Side-chain swaps in a nanobody designed against an Alicyclobacillus glutaredoxin

The target was a glutaredoxin family protein from Alicyclobacillus.

Target sequence: MAKVKVYASSTCVYCRKAKEFLKQNEVDYEEVDVMTEIGKHELEKLGFNVVPILLIDDQVIRGFNKVAIQEALHLDMTTP

Starting nanobody, numbered sequentially along the chain: EVQLVESGGGLVQAGGSLRLSCVASGITFIGSPMAWYRQPPGNERDWVATIAGGRTNYADSVKGRFTVSRDNAKNTLYLQMNSLEPEDTATYYCWDFMNGIWGQGTLVTVSS

Structure prediction before any mutation:
Amino acid sequence: MAKVKVYASSTCVYCRKAKEFLKQNEVDYEEVDVMTEIGKHELEKLGFNVVPILLIDDQVIRGFNKVAIQEALHLDMTTP
Amino acid sequence: EVQLVESGGGLVQAGGSLRLSCVASGITFIGSPMAWYRQPPGNERDWVATIAGGRTNYADSVKGRFTVSRDNAKNTLYLQMNSLEPEDTATYYCWDFMNGIWGQGTLVTVSS
Repeated sequence: MAKVKVYASSTCVYCRKAKEFLKQNEVDYEEVDVMTEIGKHELEKLGFNVVPILLIDDQVIRGFNKVAIQEALHLDMTTP
Repeated sequence: EVQLVESGGGLVQAGGSLRLSCVASGITFIGSPMAWYRQPPGNERDWVATIAGGRTNYADSVKGRFTVSRDNAKNTLYLQMNSLEPEDTATYYCWDFMNGIWGQGTLVTVSS
């Protein structure tokens, strides 16, 4: 199983969309709330000032990039 | 059961160099974001450097003097420290962003 961590805030529309996408695909993830001092610090020291940021195994994905997320999770959009 | 173990610390005179290592067990470091932090005596833990994907970032106080790198085959994170100053005296810790874990630390003492 891929290990997934999501940096997000409650006011971020694309953060909600990313989390919904992960839930729809039954992917467990750990969330870091960047509205907290600790979460903000982690995001900044990871090198970002925007959310969402997804850590998926060895990959860092900026924003709700569905294609990149699918590839990192090995979730193929196969023909029905 | 995930562990990070730092090593390579010691006593060095100002202007000297040291290379720290952080070896991981129980997890994989293939490209996972990692960082070095340090805690000066009696102070809070401060960020030093991050390596994430193909990118590295450094605290202003160490830019040009410290280099973070990794060897994924050996599951090892490195910190090359050059031109050391007494203000670099601290216990150095590695940090794994994915698992949220710290190592036990390795002490670096820089004498004037």

All structures and binding outcomes described here were computed, and none was measured in an experiment.

The first trial, N57L+W95R, was predicted to diminish binding relative to the starting design, which served as the reference. In the binder's CDR2, Leu57 packed on target Gly47, which Asn57 had only grazed, while Arg95 in CDR3 turned a faint contact with target Glu42 into a salt bridge. Binder Phe97, however, stopped packing on target Lys45, a loss that may have outweighed these gains.

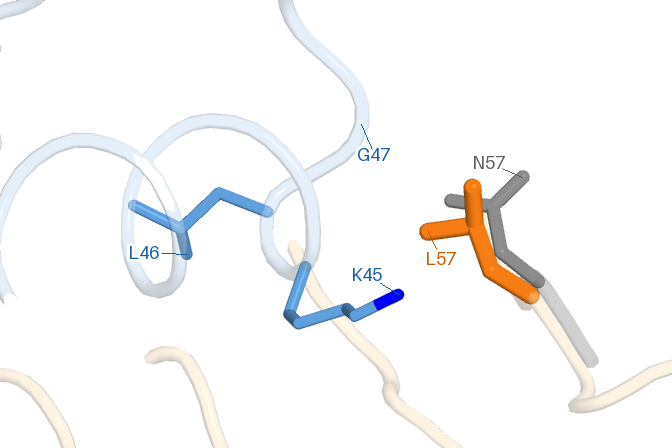
N57L beside target Lys45, Leu46 and Gly47, with the old side chain in gray, the new one in orange and target residues in blue. Here and below, any dashes link polar atoms that lie close in one sampled model; the text follows the consensus of the predictions, so the two can differ.

G31A+P33S+M98A left the nanobody far less likely to bind, by the model, and no reliable pose emerged. In the reference, Pro33 of CDR1 rested on target Leu46 and Leu55, and Met98 of CDR3 lay against target Lys3, Leu55, Ile56 and Asp57. Serine and alanine offer less nonpolar surface, so both swaps plausibly weakened the cover over this patch.

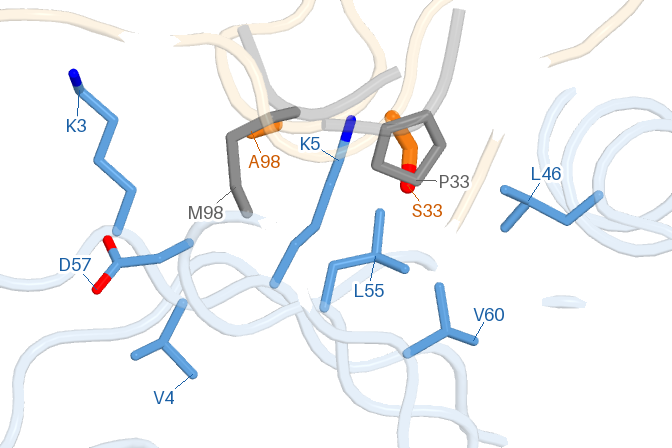
M98A and P33S near target Lys3, Leu46, Leu55 and Asp57.

I30L+G31M+F97R was predicted to diminish binding sharply, again without a dependable pose. Binder Ile30 and Gly31 had merely brushed target Asp58, but Phe97 had packed on Glu42, Lys45 and Leu46 of a target helix while its backbone hydrogen-bonded to target Lys5. Replacing that ring with a flexible, charged chain was the likeliest cause.

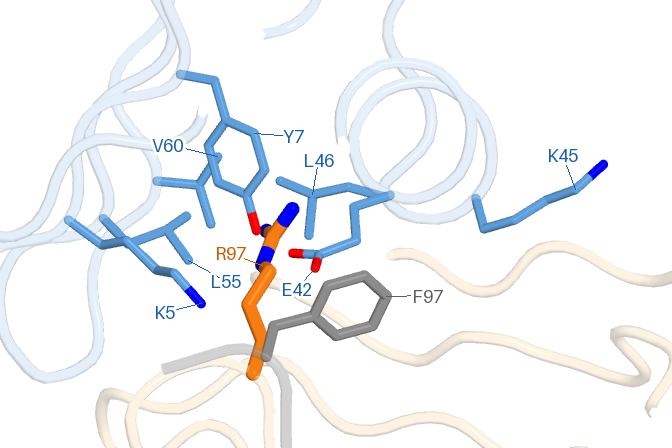
F97R, laid onto the reference pose, near target Lys5, Glu42, Lys45 and Leu46.

With G31D+N57V, the model made binding much less likely. Binder Asp31 stayed at the fringe of target Asp58, and Val57 lost the light contacts of Asn57 with target Leu46 and Gly47. Neighbouring acids may have repelled one another, though the contacts gave no clear explanation: binder Ser32 and Pro33 even gained packing on target Asp58 and Val60, respectively.

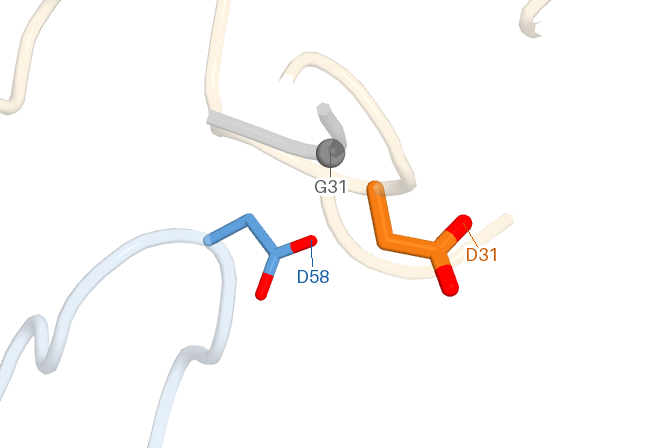
G31D beside target Asp58.

A large drop in predicted binding followed I30L+A52I+G100P. In CDR2, Ile52 packed on target Leu46 and Val60, where alanine had only skimmed Leu46, and the other swapped residues remained peripheral. Binder Met98 gained a backbone hydrogen bond to target Lys3 but left Ile56, and binder Thr50 stopped packing on target Lys45. Proline may have constrained CDR3 unfavourably, although its effect was not isolated.

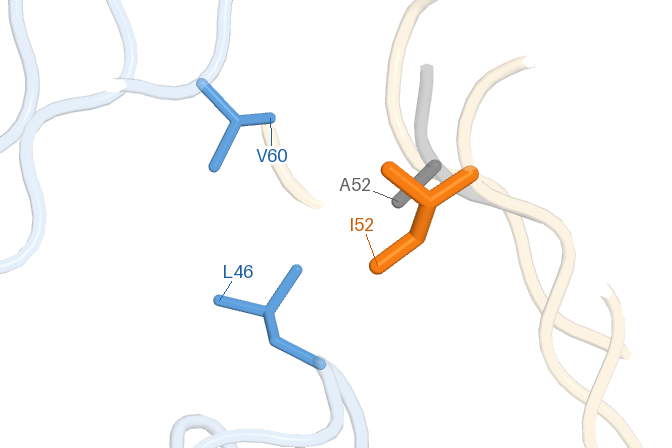
A52I with target Leu46 and Val60.

P33F+G100E was also predicted to diminish binding greatly. Binder Phe33 kept the contact with target Leu55 and reached Asp58, Gln59 and Val60, but gave up Leu46. Binder Glu100 formed a salt bridge with target Lys5, which glycine had scarcely reached, yet sat close to the target's acidic Glu30 and Glu42. Repulsion from these neighbours could have cancelled the attraction.

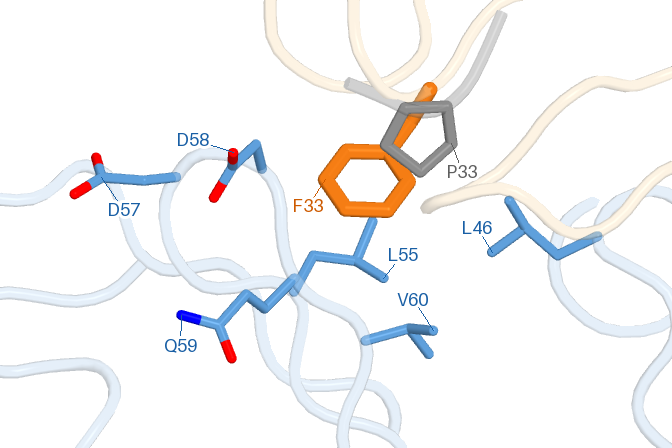
P33F among target Leu46, Leu55, Asp58, Gln59 and Val60.

The S32G+R55F+M98F variant was far less likely to bind, by the model. Binder Phe55 retained the packing of Arg55 on target Phe48 and added Leu46, while Phe98 kept the partners of Met98 and added target Val4 and Lys5. Gly32, like the serine before it, hardly met the target. The broader contacts did not account for the decline.

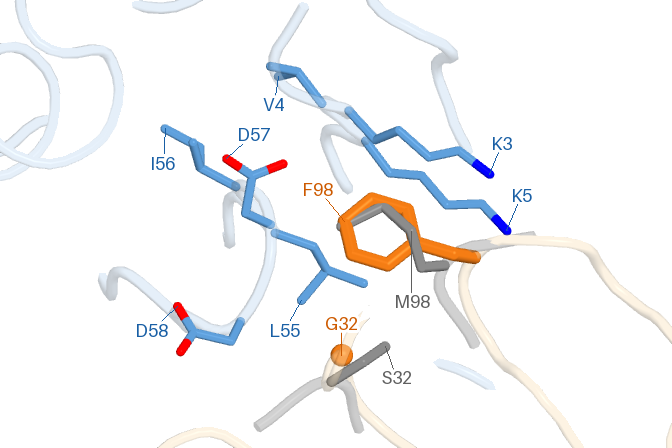
M98F and S32G along target Lys3, Val4, Lys5, Leu55, Asp57 and Asp58.

I30V+F97M was predicted to diminish binding severely and yielded no trustworthy pose. The swap at binder position 30 trimmed a marginal residue, whereas methionine replaced the central Phe97. Although hydrophobic, methionine lacks a flat, rigid face, which suggested that target Glu42, Lys45 and Leu46 needed more than a nonpolar partner.

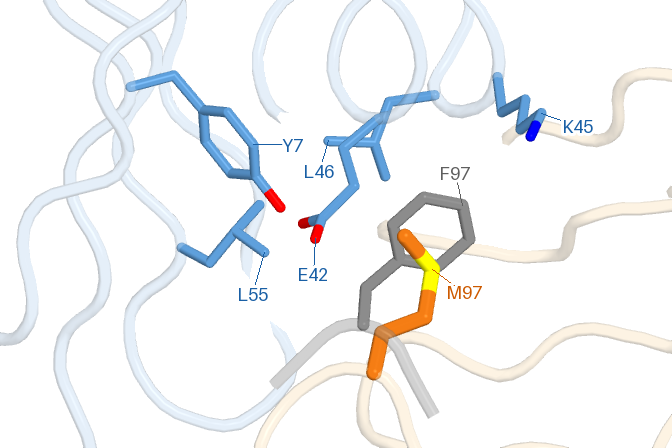
F97M near target Tyr7, Glu42, Lys45 and Leu46.

S32H+P33I likewise made binding much less likely in the model, which could not place the nanobody with confidence. Binder Ser32 had only bordered target Asp57 and Asp58. Isoleucine kept position 33 nonpolar, so proline's compact shape or its restraint of the CDR1 backbone may have been what suited target Leu46 and Leu55.

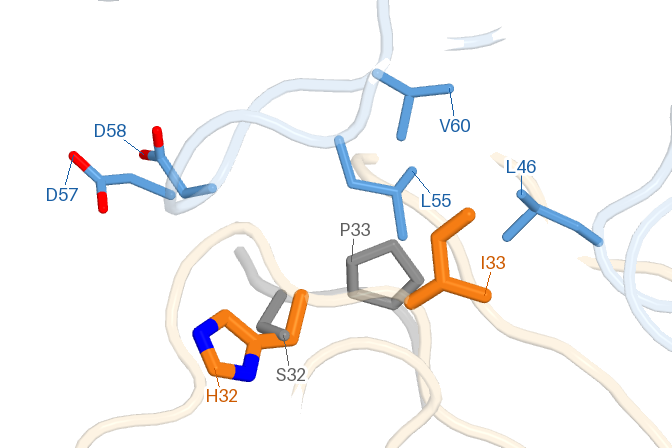
P33I and S32H, laid onto the reference pose, near target Leu46, Leu55, Asp57 and Asp58.

For G31N+S32Q+N57W, the prediction was diminished binding. The new CDR1 amides engaged target Asp57 and Asp58 no more closely than their predecessors had. Binder Trp57 packed on target Leu46 and Gly47, while binder Thr50 lost its packing on target Lys45. As with leucine earlier, extra bulk at position 57 made contact without improving the variant.

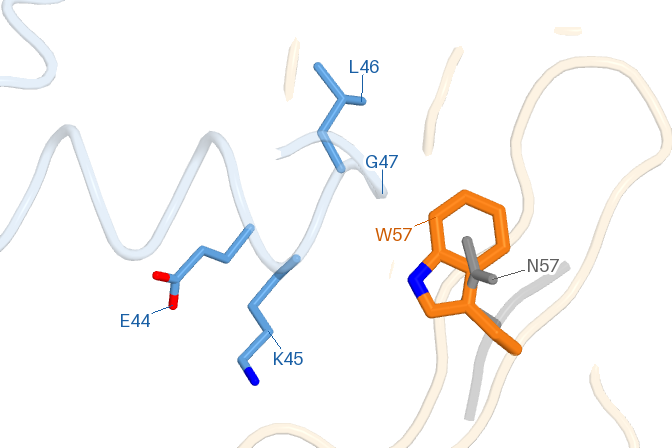
N57W beside target Lys45, Leu46 and Gly47.

R55M+N57V produced a nanobody less likely to bind, by the model. Binder Arg55 had packed on target Phe48, but methionine only grazed Leu46, and Val57 had no lasting partner. The withdrawal of CDR2 from this target loop offered a plausible explanation.

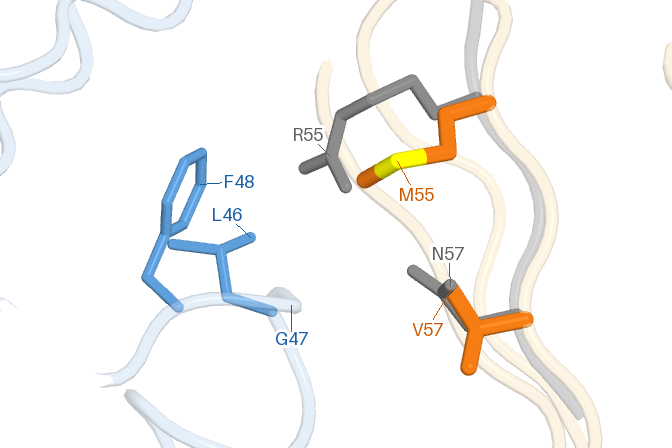
R55M and N57V near target Leu46, Gly47 and Phe48.

G31L+R55Y was predicted to diminish binding despite several new contacts. Binder Leu31 packed on target Asp57, and the backbones of binder Leu31 and Gly53 hydrogen-bonded to that of target Asp58, on which binder Pro33 now also packed. Tyr55 exchanged target Phe48 for Val60 and a hydrogen bond to the Leu46 backbone, while binder Thr50 stopped packing on target Lys45. These shifts did not clearly explain the result.

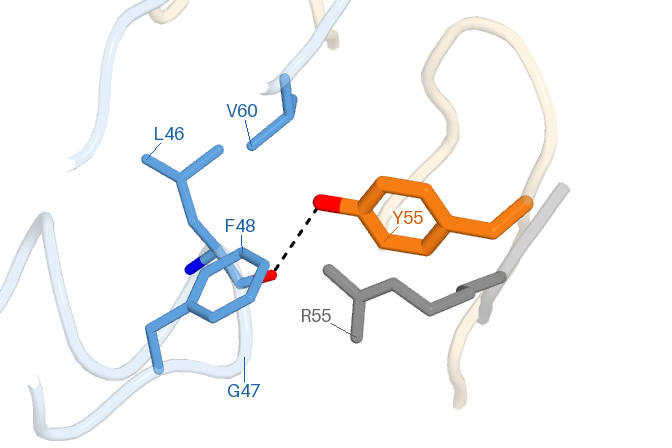
R55Y with target Leu46, Gly47, Phe48 and Val60.

Predicted binding fell steeply with A52D+N57V+F97Y, which had no credible pose. Aspartate brought a charge to a binder position bordering the nonpolar target Leu46, and tyrosine added a hydroxyl to the closely packed ring at position 97. Either polar group could have been costly to bury, and the trial did not separate them from each other or from Val57.

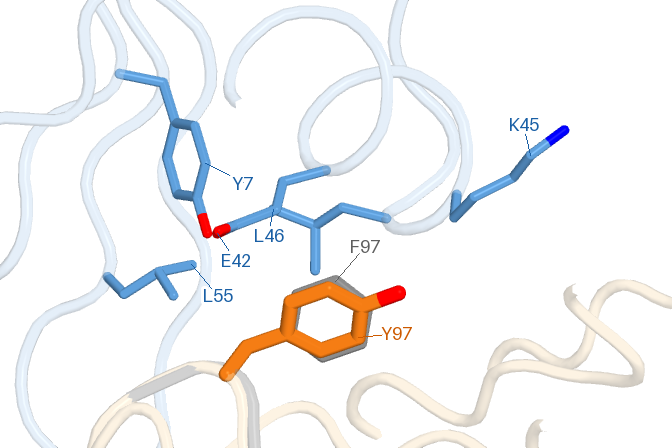
F97Y, laid onto the reference pose, near target Tyr7, Glu42, Lys45 and Leu46.

P33V+R55F+N57D was far less likely to bind, by the model, and its pose was uncertain. The swaps altered both the binder's proline on target Leu46 and Leu55 and its arginine on target Phe48. Valine is close to proline in size but cannot tie the backbone into a ring, consistent with a conformational role for Pro33.

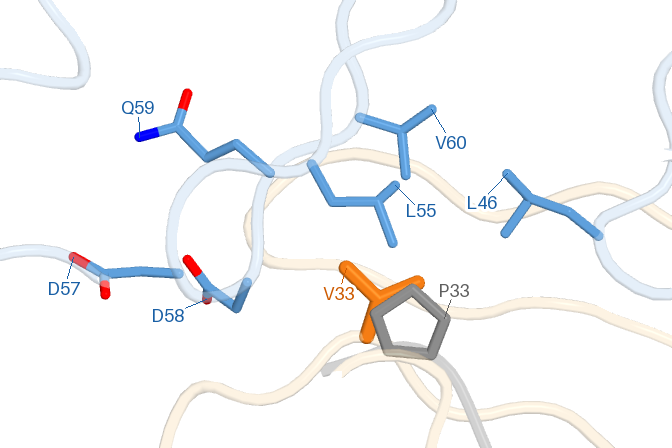
P33V near target Leu46, Leu55 and Val60.

I30L+G31D+P33L, confined to CDR1, was predicted to diminish binding markedly and gave no convincing pose. It combined an acid near target Asp58 with another nonpolar substitute for binder Pro33. Every replacement of that proline had now accompanied a large predicted loss, though always alongside other swaps.

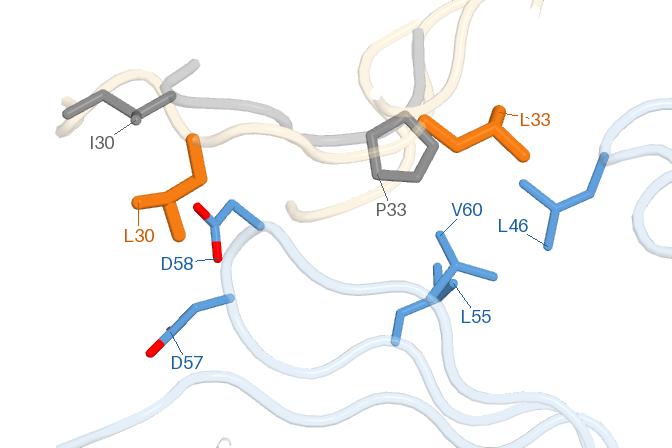
P33L and I30L, laid onto the reference pose, near target Leu46, Leu55 and Asp58.

The model judged S32G+M98F much less likely to bind. Binder Phe98 met the same target residues as methionine had, namely Lys3, Leu55, Ile56 and Asp57, and Gly32 remained peripheral, so the contacts left the loss unexplained. Since this pair had also fared badly with R55F, a looser CDR1 or an ill-fitting ring at position 98 seemed possible.

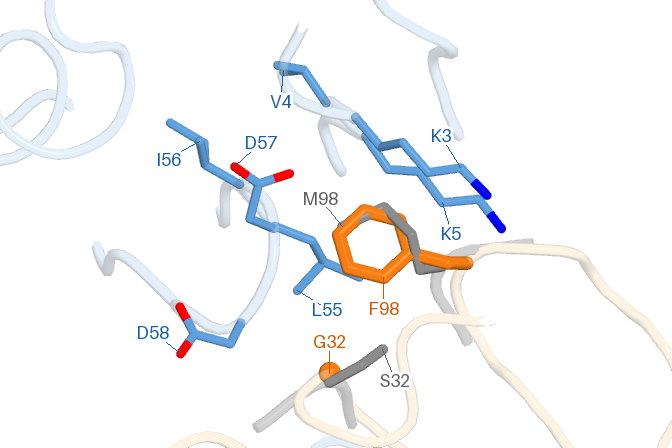
M98F and S32G beside target Lys3, Leu55, Ile56, Asp57 and Asp58.

I30N+G100L was predicted to diminish binding heavily, and no reliable pose was found. Binder Ile30 and Gly100 had made only glancing contact with target Asp58 and Lys5, respectively. After similar results with proline and glutamate, one inference was that CDR3 needed the backbone freedom of glycine at position 100.

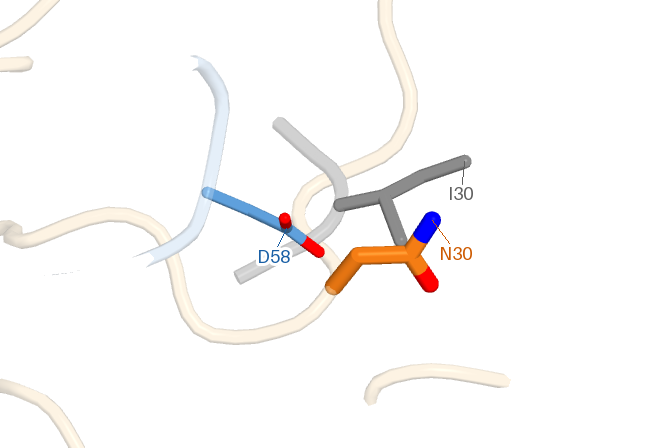
I30N near target Asp58.

F29A+I30F was predicted to boost binding and replaced the starting design as the reference. Neither Phe29 nor Ala29 of the binder engaged the target steadily, and Phe30 lost the faint contact of isoleucine with target Asp58. Binder Pro33, however, gained packing on target Val60. Moving the aromatic ring along CDR1 may have reseated the loop, but the same contact had appeared with G31D+N57V and could not alone explain the gain.

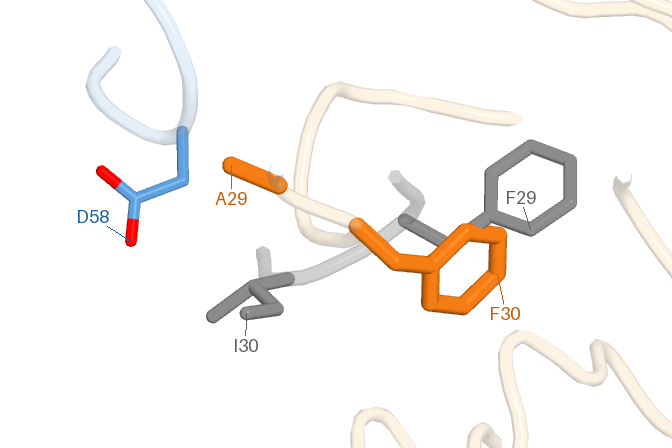
I30F and F29A, with target Asp58.

Added to this new reference, G31A+N57D+M98L made the nanobody more likely to bind, by the model, and was retained. Binder Ala31 packed on target Asp58, which glycine had only brushed, and Leu98 held target Lys3, Leu55 and Asp57 while releasing Ile56. The binder's own Asp57 had no steady partner, but its Arg55 gained a hydrogen bond to the backbone of target Leu46. Binder Pro33 and Thr50 stopped packing on target Leu55 and Lys45, respectively. No swap could be credited alone, although the presence of G31A and N57D here suggested that their earlier losses had come from their companions.

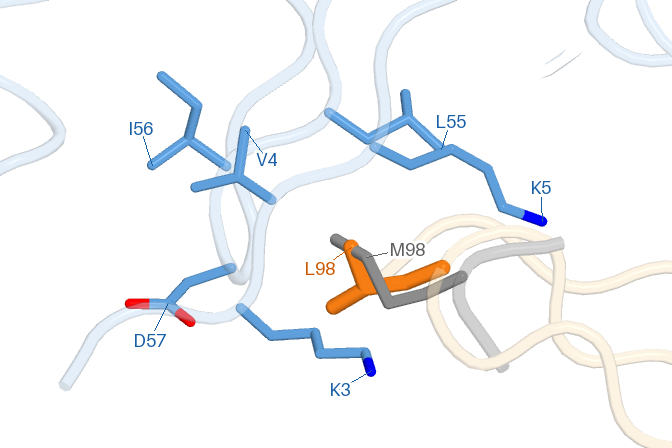
M98L against target Lys3, Leu55, Ile56 and Asp57.

The best design overall therefore carried F29A+I30F+G31A+N57D+M98L. It had a confidently modelled interface and was predicted to bind better than the starting nanobody.

Final sequence: EVQLVESGGGLVQAGGSLRLSCVASGITAFASPMAWYRQPPGNERDWVATIAGGRTDYADSVKGRFTVSRDNAKNTLYLQMNSLEPEDTATYYCWDFLNGIWGQGTLVTVSS

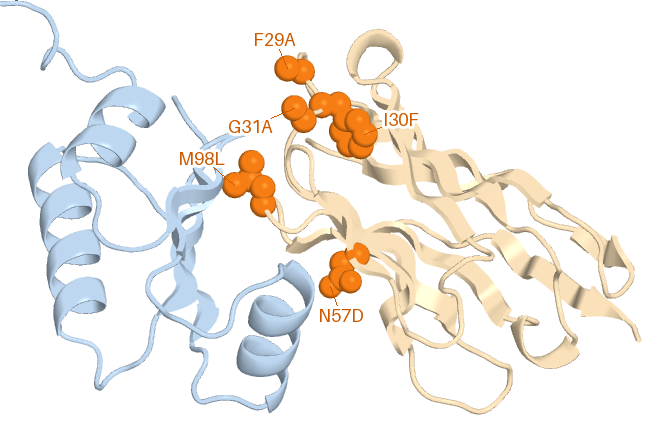
The final complex, with the target in pale blue, the binder in pale orange and the side chains that differ from the start as orange spheres.

Taken together, the predictions favoured a binder that covered the target's helix and the adjacent strands with closely fitting nonpolar side chains: Phe97 on target Glu42, Lys45 and Leu46, Pro33 on target Leu46 and Val60, and a medium-sized aliphatic residue, such as Leu98, on target Lys3, Leu55 and Asp57. Around them, binder Trp47, Trp95 and the small Ala31 packed on target Lys45, Glu42 and Asp58, respectively. Hydrogen bonds ran from binder Tyr37 to target His41, from binder Thr50 and Arg55 to the backbone of target Lys45 and Leu46, and from the Phe97 backbone to target Lys5. The framework contacts were never varied.

With the caution that swaps were always tested in combination, the predictions favoured keeping binder Pro33, Phe97, Ser32, Arg55 and Gly100. They argued against alanine or phenylalanine at binder position 98, bulky hydrophobic residues at position 57, and acids placed beside the target's Asp58, Glu30 or Glu42. A new salt bridge or a wider contact surface was not in itself enough to improve predicted binding.